Side-chain changes in a minibinder designed against a Vibrionaceae DUF2787 protein

The target was a DUF2787 domain-containing protein from Vibrionaceae, and the sequence used may represent one domain of it. The site lay mainly on its β-strands and neighbouring loops, a surface of mixed aromatic, polar and charged side chains.

Target sequence: MNKTMPHPLLVDYLNTLIKKLDIPGYASRVALNFRISEYYRSRTGFPPVEVQLERGPSHSSHSTWRIVFVTSFSYPTENASEVDVELYFNFLRGWFYQPDAERCNLHQPKVTALYQSYEVAFLRQLALNSFDIIQATITAIDHAKAATELPYKKEKNNYGQTYH

Starting sequence of the 88-residue binder: MTTTATRTLTFDGDDETFTLTVEATNDDGAKTYRVTLTSDAGRSLEFTRPSASRQAFLGNDELRELFEEYPDAEDAFFALVDELKGEI

In silico complex, binder last:
């Protein structure tokens, strides 16, 4: 069976980036959002990207982050006032999604070719430092580690998910 | 420019009260949505995304866990997000 997988260069790049972002040790899943501000003004150039990454429940602070999904956003019509999901590649679940179609199997030759072409373009933008805004958000935490890293509280804890 | 709308909701058959907030920030056409779901039981979920459509939340494990716990919640959550987007 043909398998659609993130290239090791992308995985290595994103792991290096996450280490520079000083993500708390208790974070088990992170969303990285990449955008070029000019894209929103001109509607041309490379569109916004979200990548979510996770590390396993037995992870150390040095564990490798795995790419869960890559999402590309674009304006769906000329008259749209905002971007929406254009391409969605989920490597954990084996899903591919694009507008006006049902979610389908990621591991098909046409989807593999599409992802590989998209990934080359994304890697090129990363290498050129094209994204002027990169945001990281914690989307899941390891509660056992969070309890040891936060001060004890007698009330229920709300775990923050925003990382600047 | 930032605009915000908030609504409380409950899911059918539960006693937990949720507060859903949709915040839109427009920075020279670059819209960012911050969607926050909190509850009186101490839950707190926050999502910051370029879009707040249903497909923008694909693969979110914390939402899926919530939807498994409250079977009517998925349609109600997204209907309310859409309603709040329309208010801002």

All structures and binding outcomes were computed, and nothing was measured experimentally. In each round, a script made one or two changes to the running best, and the variant was compared with that design.

Round 1. Versus the running best, here the starting design, changing glutamate 46 to threonine and lysine 85 to arginine gave better predicted binding. On the binder's fourth strand, Glu46 had made no steady contact, whereas Thr46 packed against target Gly160. In the third helix, Arg85 kept the salt bridge that lysine had made to target Glu82. Binder Asp27 also gained a salt bridge to target Arg35. The added contacts may explain the improvement, but neither change could be credited alone. Both were carried forward.

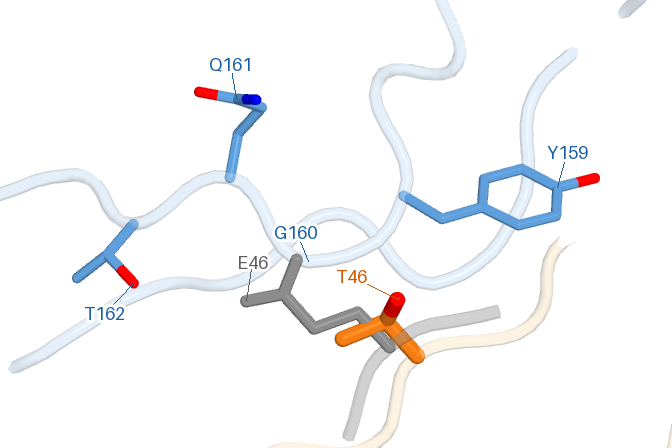
Glutamate 46 to threonine, with the old side chain in gray, the new one in orange and target Tyr159, Gly160, Gln161 and Thr162 in blue. Here and below, any dashes link polar atoms that lie close in one sampled model; the description keeps to bonds found in a majority of the models.

Round 2. Where tyrosine 33 was changed to glutamate, the binder's predicted affinity fell sharply. Tyr33, on the third strand, had both packed against target Glu82 and hydrogen-bonded to it. The variant could not be placed on the target with confidence. Removing the ring and putting a negative charge beside another carboxylate probably spoiled this contact. Tyrosine was retained.

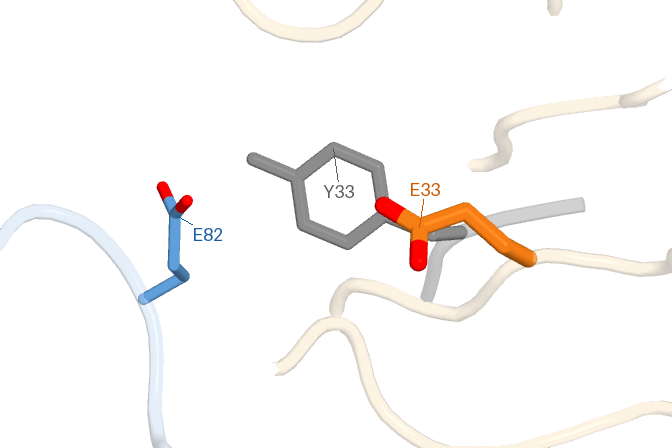
Tyrosine 33 to glutamate, shown with target Glu82.

Round 3. Changing proline 50 to serine greatly lowered modelled binding. Pro50, in the loop after the fourth strand, had rested against target Phe73, and no reliable binding arrangement emerged without it. Proline offers an aromatic ring a nonpolar surface and also restricts the backbone, so the small, polar serine may have cost both packing and loop shape. The change was discarded.

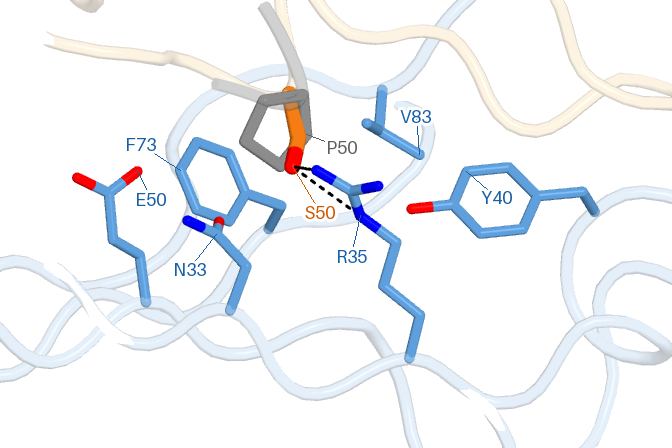
Proline 50 to serine, with target residues including Glu50, Phe73 and Val83.

Round 4. Threonine 48 to asparagine: a better binder, by prediction. On the fourth strand, Thr48 had only grazed target Asn33, Glu50 and Thr137. Asn48 packed against Thr137 and formed a backbone hydrogen bond to Asn33, while binder Ser44 gained packing on target Tyr159. The longer, still polar side chain may have settled more closely onto this polar patch. The variant became the running best.

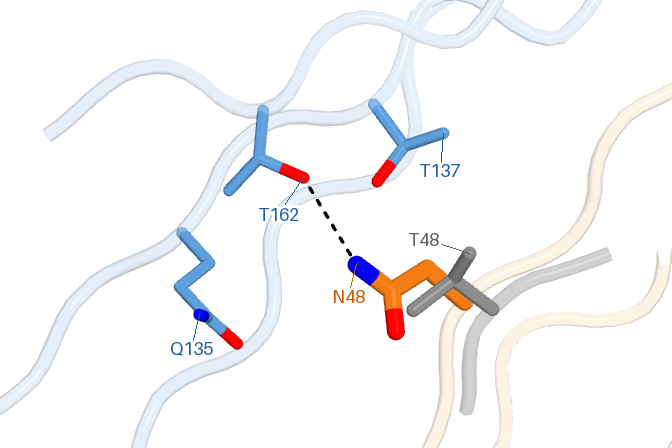
Threonine 48 to asparagine, with target Gln135, Thr137 and Thr162.

Round 5. Against the running best, changing alanine 56 to lysine was predicted to give much worse binding. Ala56, in the first helix, had lightly touched target Val85. Lysine found no steady partner, and the binder shifted on the target. Binder Asp27 and Ala30 lost their contacts with target Arg35, and binder Arg34 lost its hydrogen bond to the backbone of target Gly160. A long, charged side chain probably could not be accommodated in the original arrangement. Alanine was kept.

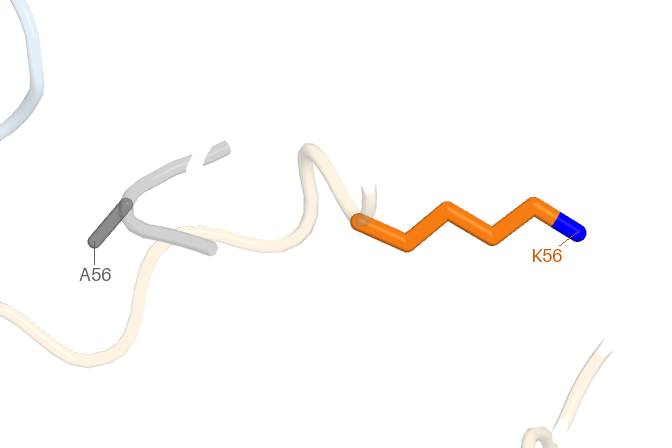
Alanine 56 to lysine, with the old binder laid onto the new pose and no target residue near enough to draw.

Round 6. With leucine 58 changed to isoleucine and glutamate 62 to lysine, computed affinity dropped steeply. Leu58, in the first helix, had packed against target Tyr88 and Tyr97. Isoleucine kept the packing on Tyr97 but met Tyr88 through a backbone hydrogen bond instead. In the second helix, Glu62 had formed a salt bridge with target Arg29, whereas lysine, bearing the same charge as arginine, made no steady contact. Binder Gln55 gained a hydrogen bond to Tyr97. Either the lost packing or the charge reversal could have been responsible, and neither change was kept.

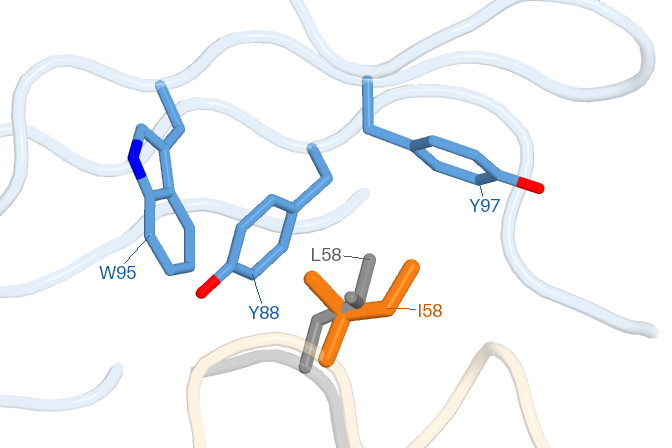
Leucine 58 to isoleucine, with target Tyr88, Trp95 and Tyr97.

Round 7. Introducing glutamate in place of alanine 30 lowered predicted binding. This third-strand position packed against target Arg35 and Tyr40 in both designs, and glutamate added a salt bridge to Arg35. However, binder Asp27 lost its own bridge to that arginine, suggesting that one acid had merely displaced another. Binder Ser44 and Thr46 also lost their packing on target Tyr159 and Gly160, while backbone hydrogen bonds appeared from binder Gly42 to target His143 and from Thr46 to target Thr139. The running best stood.

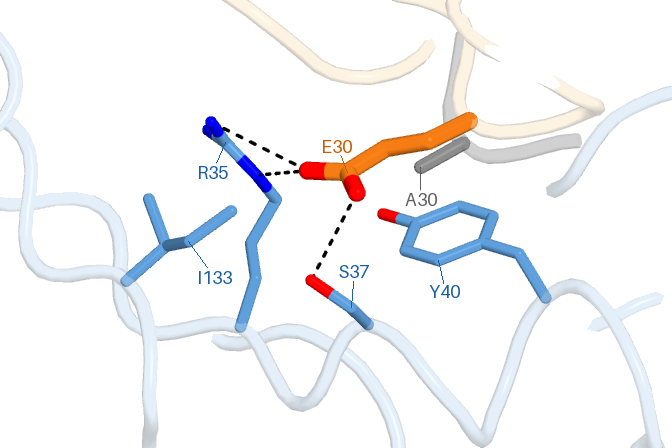
Alanine 30 to glutamate, with target Arg35, Ser37, Tyr40 and Ile133.

Round 8. Leucine 45 to isoleucine: essentially no change in predicted binding. Both side chains, on the fourth strand, only brushed target Tyr159, and binder Arg34 gained a hydrogen bond to target Thr162. Exchanging similar hydrophobic residues at so marginal a contact apparently mattered little. Leucine stayed.

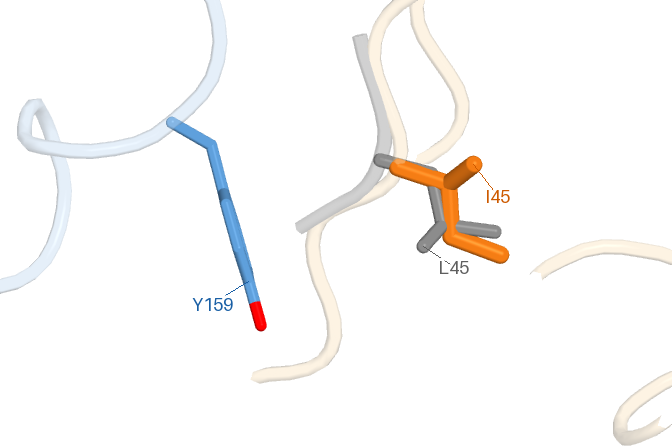
Leucine 45 to isoleucine, with target Tyr159.

Round 9. Compared with the running best, changing serine 51 to isoleucine gave far worse modelled binding. Ser51, in the loop beside Pro50, had packed against target Phe73 and hydrogen-bonded to target Asp84. The variant had no dependable placement on the target. Isoleucine has no hydroxyl to offer the carboxylate, and its bulk may have crowded the loop. It was not adopted.

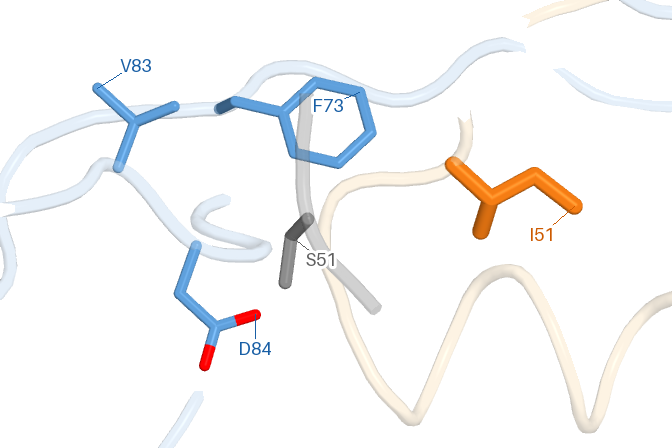
Serine 51 to isoleucine, with the variant laid onto the earlier design's pose beside target Phe73, Val83 and Asp84.

Round 10. Where tyrosine 33 was changed to threonine and asparagine 48 to histidine, expected affinity fell substantially. The running best had engaged target Glu82 through Tyr33, and target Asn33 and Thr137 through Asn48. The variant's position on the target was too uncertain to assign contacts. Threonine is probably too short to replace tyrosine's ring and distant hydroxyl, which would agree with round 2, but the effect of histidine could not be separated. Both changes were dropped.

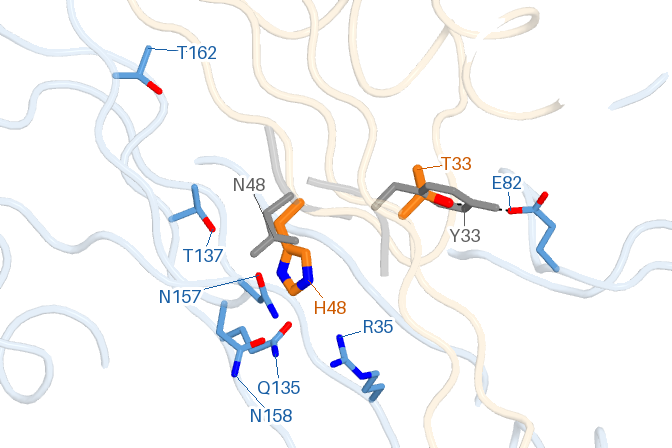
Asparagine 48 to histidine and tyrosine 33 to threonine, with target residues including Arg35, Glu82, Gln135 and Thr137.

Round 11. Replacing serine 51 with leucine severely reduced computed binding. As with isoleucine, no convincing complex was obtained to compare with serine's contacts to target Phe73 and Asp84. Since leucine branches farther from the backbone, the shared problem was probably bulk or the missing hydroxyl, more than side-chain shape. Serine remained.

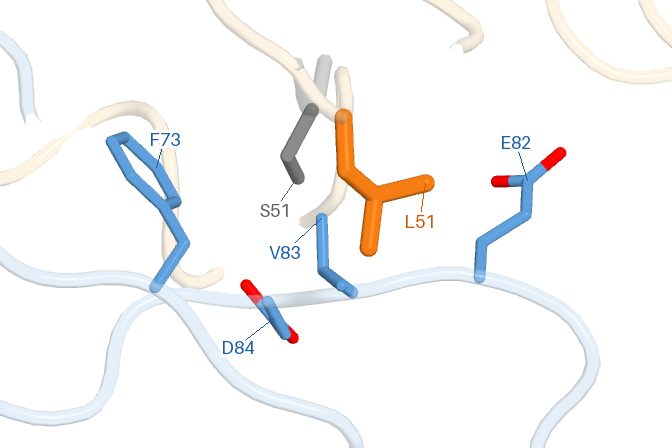
Serine 51 to leucine, with target Phe73, Glu82, Val83 and Asp84.

Round 12. Asparagine 48 to serine with glutamine 55 to arginine: a worse binder, as modelled. Ser48 made only glancing contact with target Asn33, Glu50 and Thr137, much as the original threonine had. In the first helix, Arg55 preserved glutamine's packing on target Val85 and Tyr97 but lost both the packing and the hydrogen bond to target Asp84. Despite its opposite charge, arginine formed no salt bridge there. Either loss could have mattered, and neither change was carried forward.

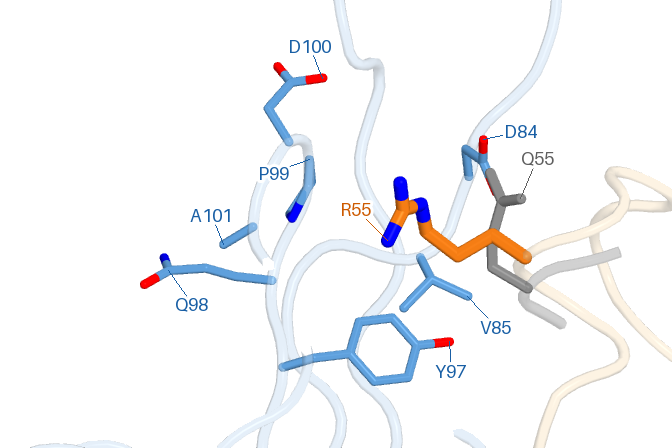
Glutamine 55 to arginine, with target residues including Asp84, Val85 and Tyr97.

Round 13. Versus the running best, changing aspartate 27 to lysine gave worse predicted binding. Asp27, on the second strand, had formed a salt bridge with target Arg35. Lysine made no lasting contact, and binder Ala30 also lost its packing on Arg35. Reversing the charge probably turned an attraction into a repulsion. Aspartate was retained.

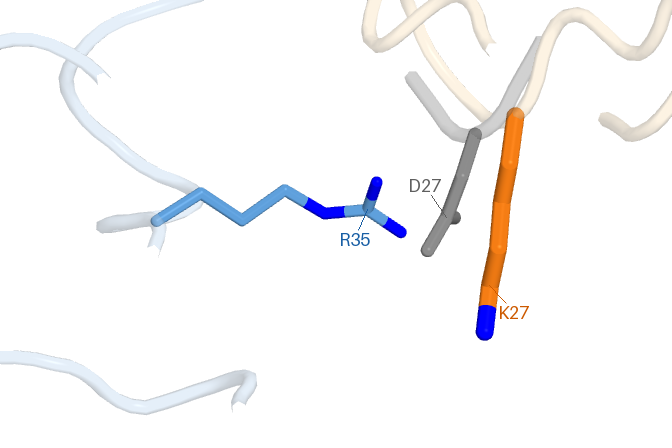
Aspartate 27 to lysine, with target Arg35.

Round 14. Where lysine 31 was changed to arginine, modelled affinity slipped. Lys31, on the third strand, had packed against target Glu82 and formed a salt bridge with it, but arginine kept only the packing. Binder Gln55 also lost its contacts with target Asp84 and Val85. Although the charge was unchanged, the broader guanidinium group may have fitted less well. The change was set aside.

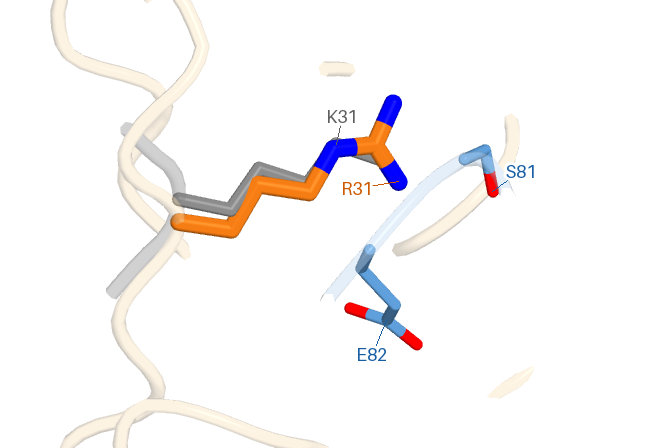
Lysine 31 to arginine, with target Ser81 and Glu82.

Round 15. Introducing glutamate in place of arginine 64 lowered computed binding. In the second helix, Arg64 had lain close to the like-charged target Arg93. Glutamate formed a salt bridge with Arg93, and binder Arg34 gained a hydrogen bond to target Thr162. These apparently favorable contacts did not explain the outcome. Arginine stayed.

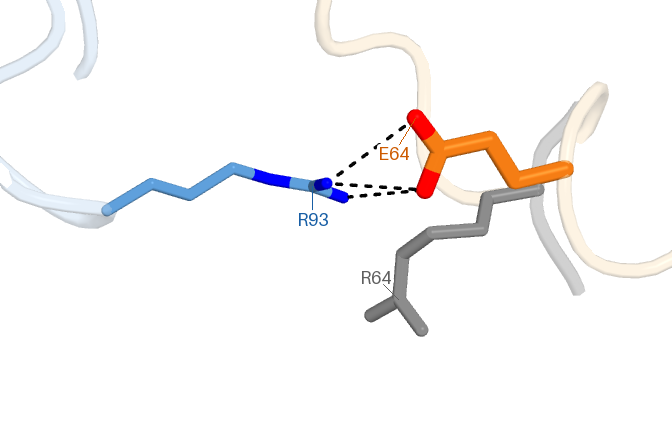
Arginine 64 to glutamate, with target Arg93.

Round 16. Glycine 59 to leucine: a better binder, according to the prediction. Gly59, in the first helix, had made a backbone hydrogen bond to target Tyr88, and leucine packed against that tyrosine instead. Binder Arg49 gained packing on target Phe73, and binder Gln55 a hydrogen bond to target Tyr97. Binder Arg34, Ser44 and Thr46 lost their contacts with target Tyr159 and Gly160. Covering an aromatic surface with a hydrophobic side chain probably outweighed those losses near the target's C-terminus. The variant became the running best.

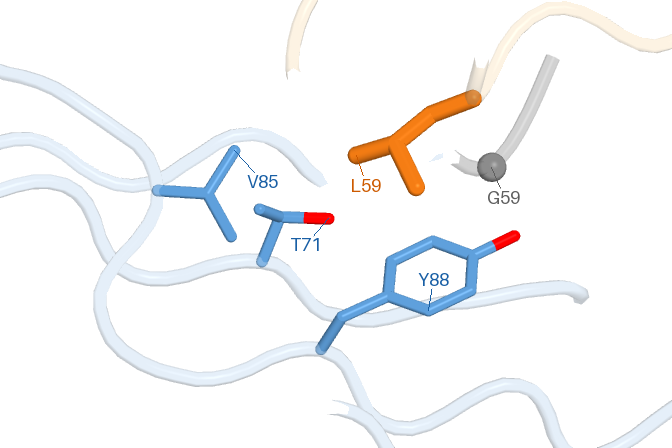
Glycine 59 to leucine, with the old binder laid onto the new pose beside target Thr71, Val85 and Tyr88.

Round 17. Relative to the running best, changing aspartate 82 to arginine was predicted to weaken binding. Neither residue, in the binder's third helix, made steady contact with the target. Elsewhere, binder Arg49 lost its packing on target Phe73, and binder Gln55 lost its hold on target Asp84. Hydrogen bonds appeared from binder Asn48 to target Thr137 and from the backbone of binder Ala52 to target Glu82. The effect seemed indirect, and the contacts did not reveal its cause. Aspartate was kept.

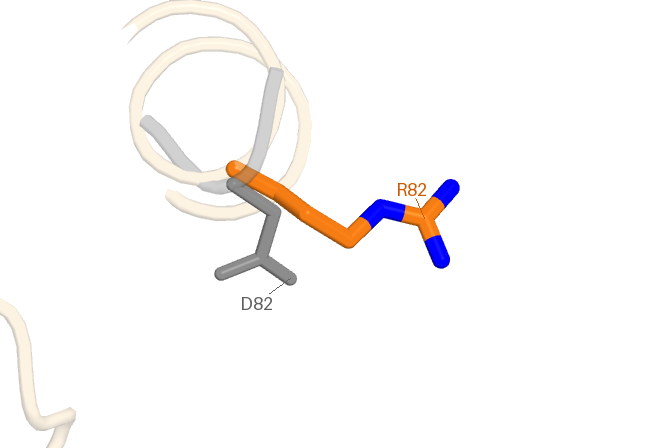
Aspartate 82 to arginine, with no target residue near enough to draw.

Round 18. With lysine 31 changed to alanine, expected affinity declined. Lys31 had packed against target Glu82, which alanine scarcely reached. Binder Arg49 lost its packing on target Phe73, and binder Gln55 its contacts with target Asp84, although binder Asn48 gained a hydrogen bond to target Thr137 and binder Leu59 gained packing on target Val85. Together with round 14, this suggested that lysine's length and slender shape suited the position. Lysine was retained.

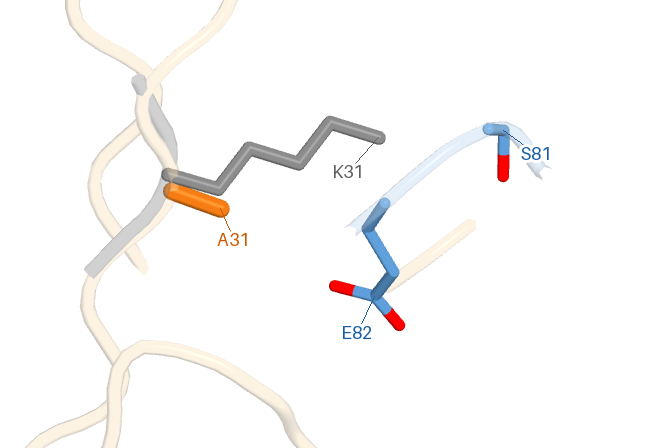
Lysine 31 to alanine, with target Ser81 and Glu82.

The best design overall came from round 16 and differed from the start at Thr46, Asn48, Leu59 and Arg85. It was predicted to bind far better than the starting design, and its interface was modelled with confidence.

Final sequence: MTTTATRTLTFDGDDETFTLTVEATNDDGAKTYRVTLTSDAGRSLTFNRPSASRQAFLLNDELRELFEEYPDAEDAFFALVDELRGEI

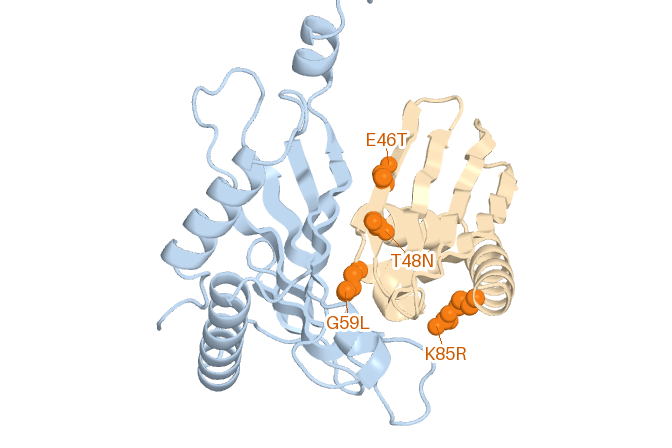
The final complex, with the target in pale blue, the binder in pale orange and the side chains that differ from the start as orange spheres.

The predictions favored a binder that covered the target's aromatic residues with closely fitting side chains. Binder Pro50 and Ser51 lay against target Phe73, and Leu59 against target Tyr88. Position 51 appeared to need a small hydrogen-bonding residue, which joined binder Ser53 and Gln55 in engaging target Asp84. Tyrosine was preferred at binder position 33 and lysine at 31, both facing target Glu82, and asparagine at 48, against target Thr137.

The favored design also paired charges: binder Asp27 with target Arg35, Glu62 with target Arg29, Asp61 with target Arg93, Arg49 with target Glu50 and Arg85 with target Glu82. Of these, only the role of Asp27 was probed by an isolated charge reversal.

The predictions argued against replacing binder Tyr33 or Pro50, and against bulky hydrophobic residues at 51, a long charged residue at 56 or a positive charge at 27. They also gave no support to adding salt bridges for their own sake, since glutamate at binder position 30 or 64 formed a new one and still lowered predicted binding.